Redesigning a minibinder for a Fur family regulator

The target is a Fur family transcriptional regulator from Blastopirellula.

Target sequence: MTQQNRRPIIERILLTPARLAQLMERSKVRVTEARMDVLACLVAASRPLTHHEIAALLPQYDASTIFRGLTEFAASNIVWRIETGETDRFFEIADFRFDGESAPRHPHFYCVKCGELRCLRDVSLEQSVSILLGISDIKPTDLLVKGLCLCCRHDAP

Starting binder: MSEADRRWFRLVLRPARELLRAAARSGRGSHPYESEEERRFLERLFEFSDADNFDGLFEYILSA

Co-folded model of the target and the binder:
Amino acid sequence: MTQQNRRPIIERILLTPARLAQLMERSKVRVTEARMDVLACLVAASRPLTHHEIAALLPQYDASTIFRGLTEFAASNIVWRIETGETDRFFEIADFRFDGESAPRHPHFYCVKCGELRCLRDVSLEQSVSILLGISDIKPTDLLVKGLCLCCRHDAP
Amino acid sequence: MSEADRRWFRLVLRPARELLRAAARSGRGSHPYESEEERRFLERLFEFSDADNFDGLFEYILSA
């Protein structure tokens, strides 16, 4: 029996409606069609999405409806909001563990030229801070590496 | 599998399909699926969904 790399999208797809309903009920987030459609977009993606990208996937809803749903999900820790210091915010579905708590966040890479945000899923946030930076008296919540992706590095002077 | 599960898979596979199409049109940058393995996995799910074979879809996911 070989267990290769478990694909992140397989794990996200197996997040069943019952588990989502349980999370929303615990957090008192009202279930609506628009909110389920927003969650489905985030589950379908292998990277965080901006609200503009989600709105483009769901043209049947006003952008304000989508943004309100994302804001409620972020307040309830169903979705992670990732800040890059730029105008667009990114959203990613949280990874939930067996005990019902969300997994620790992973680091992200942001390309300052094309604006792509990439998950660094194989990198431990706490180990990166404690081992690489020698900081052990804080609990990190986010780590963002900014730079140029390979494609944009080729185009840079 | 339940009707709710079928509706959920339909809800997820639609934006997955559109994200793949957008990545193909752009030719770079915002790739929703960096792994060729993930792309092929999704394309198999699309085949099951297009055939309305959700029992096969579910078995495929569990075997992956």

All structures and binding effects described here are predictions, not measurements.

Mutant 1. Our calculations indicate that L11F strongly disfavors complex formation. L11, on the binder's first helix, only grazes target M36, D37 and A40, and with phenylalanine there no reliable binding mode emerges. A rigid ring may fit this spot less well than leucine.

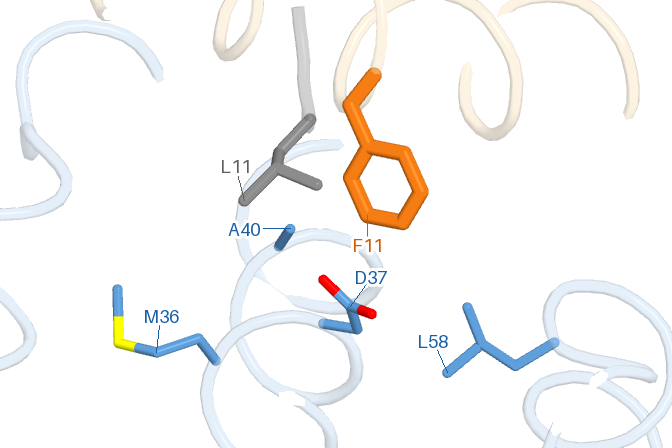
L11F near target M36, D37, A40 and L58, with the old side chain gray, the new one orange and target residues blue. These views use one predicted model apiece and draw its polar contacts as dashes; a bond that most other predictions lack is treated as absent in the text.

Mutant 2. With V12W, predicted association is much weaker than for the parent. The binder's V12 nestles against A40, V43 and A44 on a target helix. The tryptophan version cannot be placed with confidence, probably because this snug hydrophobic site has no room for it.

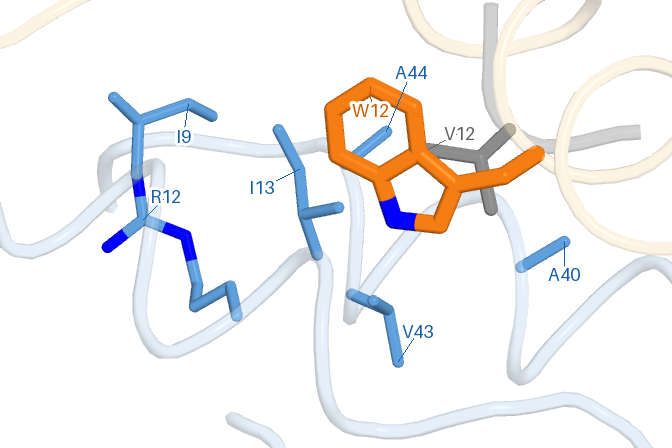
V12W beside target I13, A40, V43 and A44.

Mutant 3. The computed effect of A4I/L42R on binding is very unfavorable. Binder A4 brushes target P17, while L42, on the second helix, rests on target I9. The mutant has no dependable pose. Putting a charge against isoleucine is a plausible cause, though A4I could also contribute.

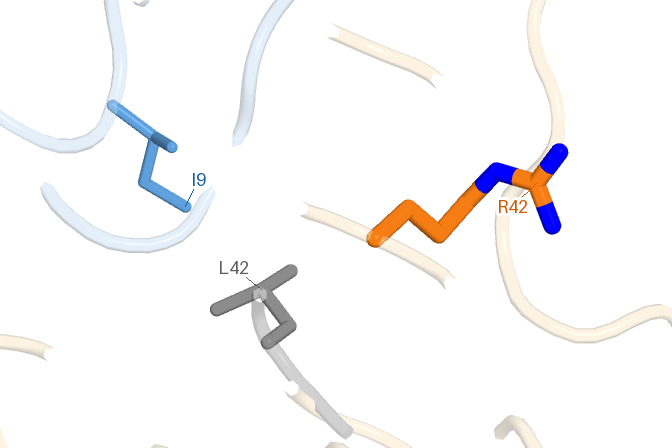
L42R, overlaid on the parent's pose, near target I9.

Mutant 4. Modelling suggests that A16V/L42K sharply hinders complex formation, leaving the binder's position uncertain. In the parent, A16 lies just within reach of target A44. Again a positive charge replaces the leucine covering target I9, but the bulkier valine is also a suspect.

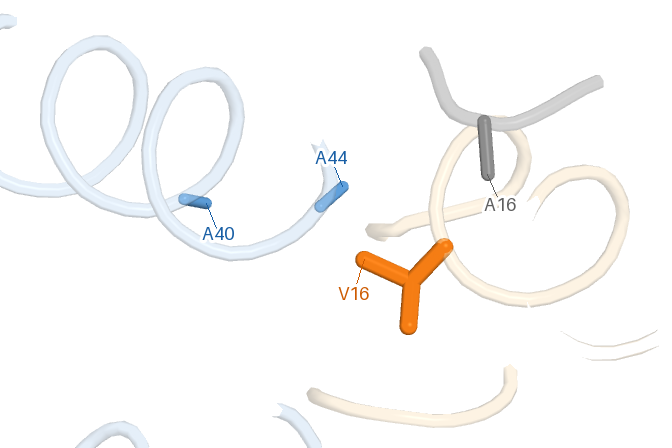
A16V beside target A40 and A44.

Mutant 5. The binder carrying A16Y/E37Q is expected to associate far less well than the parent, and it finds no convincing pose. Tyrosine may crowd target A44, while glutamine cannot keep the salt bridge from binder E37 to target R7. Their effects cannot be separated here.

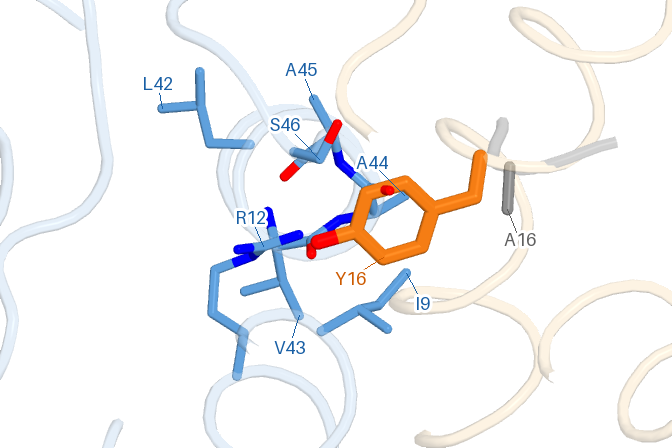
A16Y, overlaid on the parent's pose, near target V43, A44 and A45.

Mutant 6. H31K has essentially no predicted effect on binding, so the parent stays. This binder loop position goes from no steady contact to a glancing one with target R47. Nearby, the backbone of binder S30 hydrogen-bonds to R47, and binder L19 and E34 pick up target L49 and S46, while binder E38 stops packing against target R7. The shifts seem to balance out.

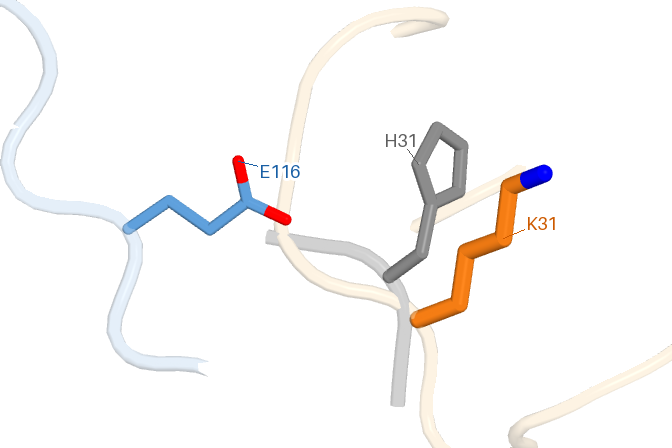
H31K near target E116.

Mutant 7. By our calculations, R14I/R28N heavily disfavors the complex. Binder R14 skims target L58 and Q60, and R28 skims target C151 and C152. Such faint contacts do not explain why the mutant lacks a trustworthy pose.

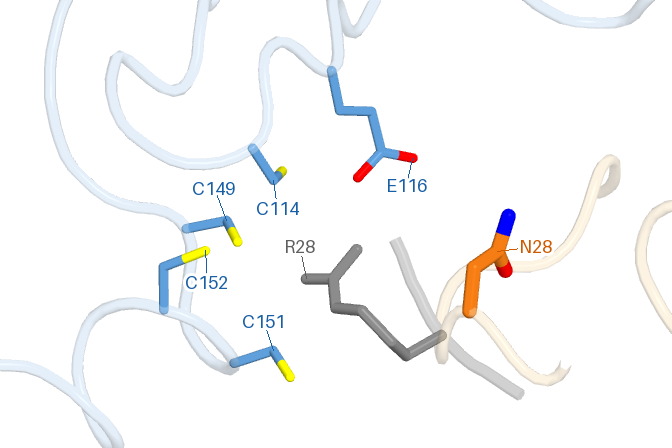
R28N, overlaid on the parent's pose, near target C114, C151 and C152.

Mutant 8. For W8E/E37L, modelled association falls far below the parent's, with no clear docking arrangement. Binder W8 lies against target P17, L20, M36, A40 and V43 and hydrogen-bonds to the backbone of target I13 and L15. Trading that ring for a charge in an oily pocket is probably costly, although the salt bridge to target R7 disappears too.

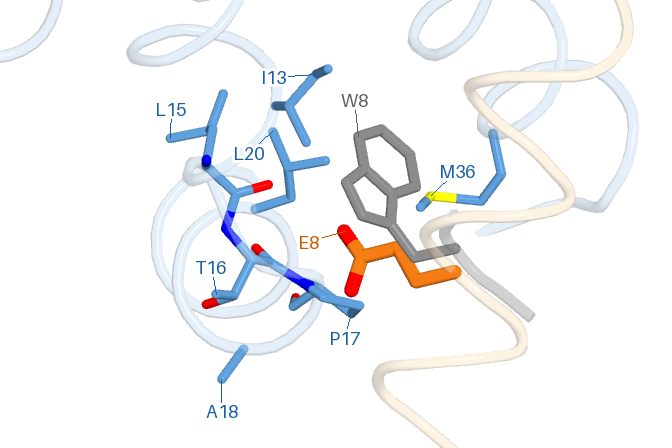
W8E, overlaid on the parent's pose, among target I13, P17, L20 and M36.

Mutant 9. The predicted effect of E37W/A64D is about neutral, and neither change is kept. Binder W37 gives up the salt bridge but lies against target R7 and I10, and binder F41 reaches target I13. Binder E38 lets go of R7, and the terminal D64 loses alanine's light touch on I10. The salt bridge looks replaceable, which points toward A16Y and W8E as the trouble in mutants 5 and 8.

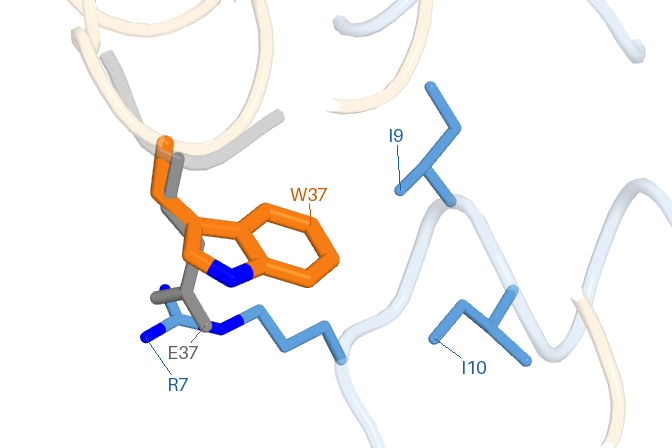
E37W beside target R7, I9 and I10.

Mutant 10. Calculations indicate that E38V works strongly against complex formation. E38, on the binder's second helix, leans on target R7 and I9, whereas the valine mutant has no reliable pose. Valine may lack the reach and polar tip this site prefers, and it is also a poorer helix former.

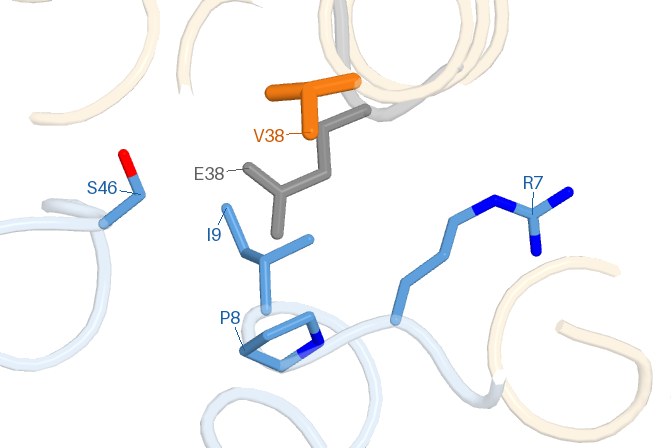
E38V, overlaid on the parent's pose, near target R7, I9 and S46.

Mutant 11. With F9S/E34K, association is predicted to be much poorer than the parent's, and the docking becomes uncertain. Serine removes the binder ring that covers target I13. Lysine reverses the charge of a loop residue that grazes target S46 and R118. Lost hydrophobic contact or repulsion from R118 could be responsible.

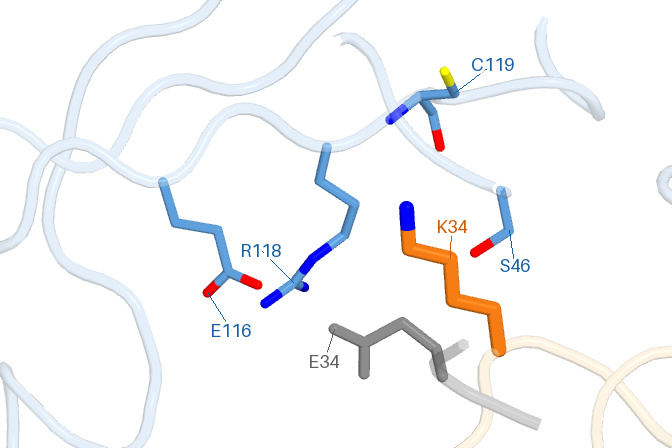
E34K, overlaid on the parent's pose, near target S46, E116 and R118.

Mutant 12. P32A leaves computed binding roughly unchanged and is not carried forward. The backbone of binder P32 hydrogen-bonds to target S46, which alanine hardly reaches, and binder E37 and E38 stop packing against target R7. Apparently the complex can spare these contacts.

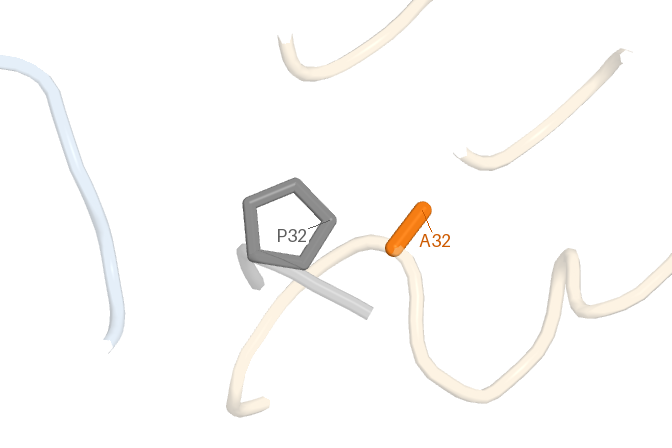
P32A, with the parent overlaid on the new pose and no target residue close enough to draw.

Mutant 13. Our modelling has V12N/R28F greatly disfavoring the complex, with no credible pose. Asparagine brings a polar amide to the hydrophobic site at target A40, V43 and A44. That seems a likelier cause than the change at the binder's peripheral R28, but neither is tested alone.

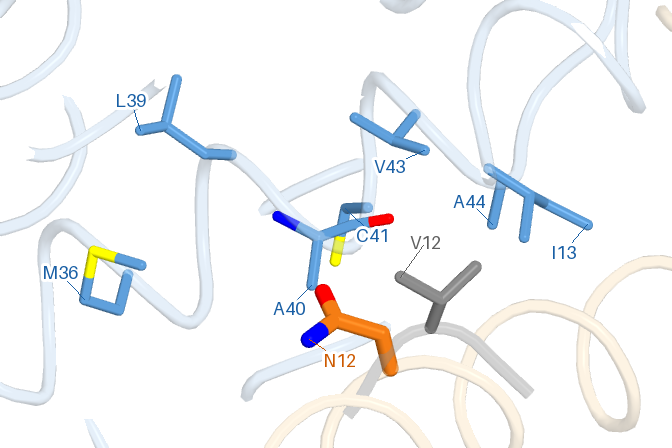
V12N, overlaid on the parent's pose, beside target A40, V43 and A44.

Mutant 14. The binder carrying V12H/A64I is expected to associate far more weakly than the parent, and its placement is unresolved. Binder A64 has only a marginal contact with target I10, so suspicion falls on histidine. Together with tryptophan and asparagine, it suggests that binder position 12 needs to be both small and nonpolar.

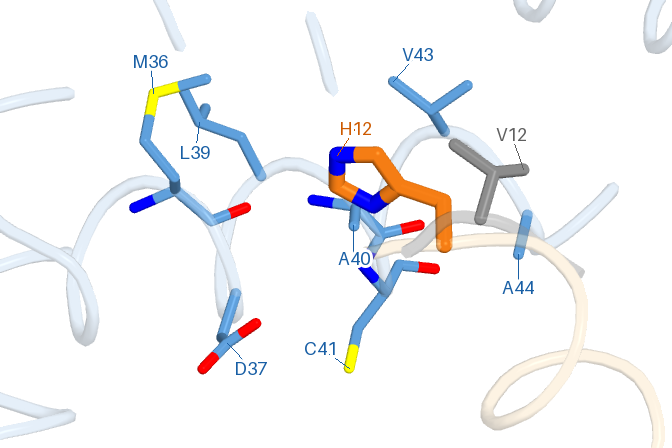
V12H, overlaid on the parent's pose, beside target A40, V43 and A44.

Mutant 15. The modelled effect of E38D/L45Y is very unfavorable, and no firm pose emerges. Aspartate keeps the charge but shortens the binder's reach toward target R7 and I9. Tyrosine enlarges a residue that only brushes target I13. Either could be the cause.

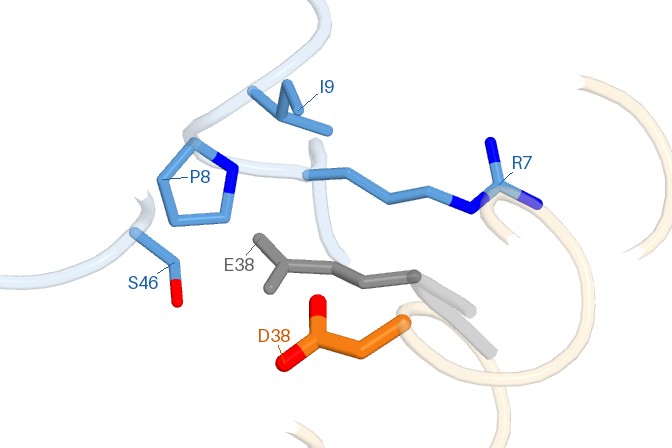
E38D, overlaid on the parent's pose, near target R7, P8 and I9.

Mutant 16. We calculate that E38F strongly disfavors complex formation. The glutamate's contacts with target R7 and I9 give way to an ill-defined complex. Phenylalanine has more reach than valine, so the missing polar group may be what matters.

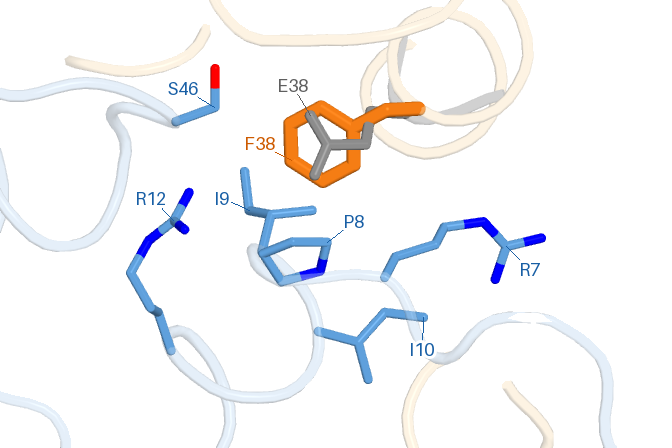
E38F, overlaid on the parent's pose, near target R7, I9 and S46.

Mutant 17. With E34A, predicted association is favored over the parent, and this mutant becomes the new parent. Glutamate grazes target S46 and R118, while alanine makes no steady contact. Binder H31 now settles against R118, P32 loses a hydrogen bond to S46, and E37 and E38 stop packing against target R7. The binder's loop may sit more comfortably, but the contacts do not clearly explain the gain.

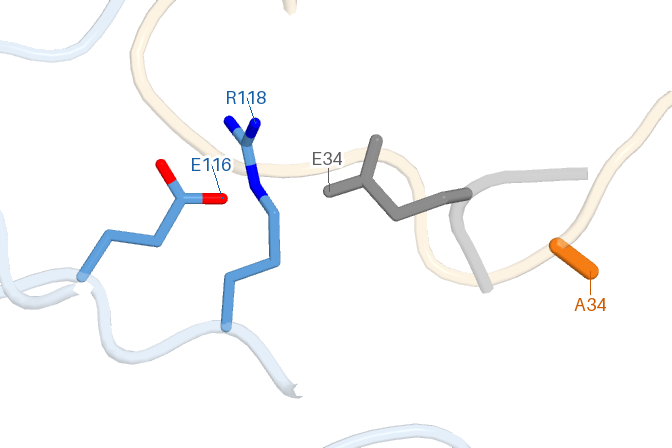
E34A near target E116 and R118.

Mutant 18. Added to E34A, P15A/E38Y has a favorable predicted effect on binding, and both changes are kept. In this parent, binder E38 merely brushes target P8. Y38 instead lies against target N5, R6 and S46, hydrogen-bonding to S46 and the N5 backbone. Its hydroxyl may supply what phenylalanine lacks, though mutant 16 has a different parent. Binder A15 keeps proline's contacts with target C41 and L57, drops A44, and may relax the first helix. Along that helix, W8 gains a hydrogen bond to the backbone of target M36 and loses the one to L15, F9 reaches target P17, and L11 meets target D37. Neither change can take sole credit.

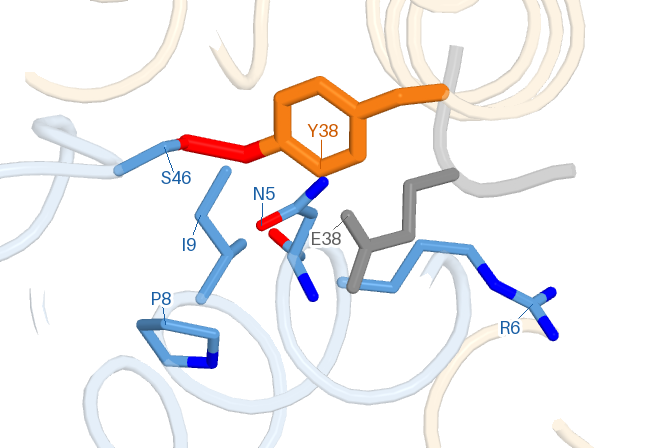
E38Y among target N5, R6, I9 and S46.

The best design overall is P15A/E34A/E38Y, with a confidently modelled interface and far better predicted binding than the starting binder.

Final binder: MSEADRRWFRLVLRAARELLRAAARSGRGSHPYASEEYRRFLERLFEFSDADNFDGLFEYILSA

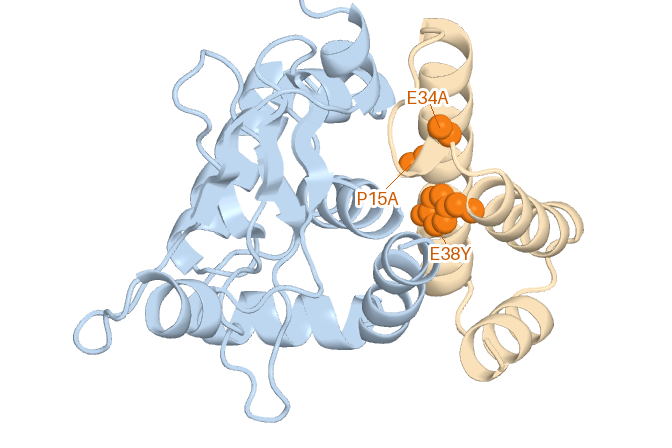
The final complex, with the target pale blue, the binder pale orange and the changed side chains as orange spheres.

The predictions favor a hydrophobic first helix on the binder: tryptophan at position 8 in the target pocket around L20 and M36, phenylalanine at 9 over target I13 and P17, leucine at 11, and a small nonpolar residue at 12 against target A40, V43 and A44. Binder A15 and L19 extend this face to target L57, while F41, L42, F58, I61 and L62 cover target I9, I10, I13 and L14.

At the polar edge, they favor alanine at binder position 34 and, alongside A15, tyrosine at 38, reaching target N5 and S46. Binder positions 31, 32 and 37 appear more forgiving.

The clearest changes to avoid are the large rings tried at binder positions 11 and 12, and valine or phenylalanine at 38. Paired changes also argue, less directly, against charges at 8 and 42, polar residues at 9 and 12, and extra bulk at 16.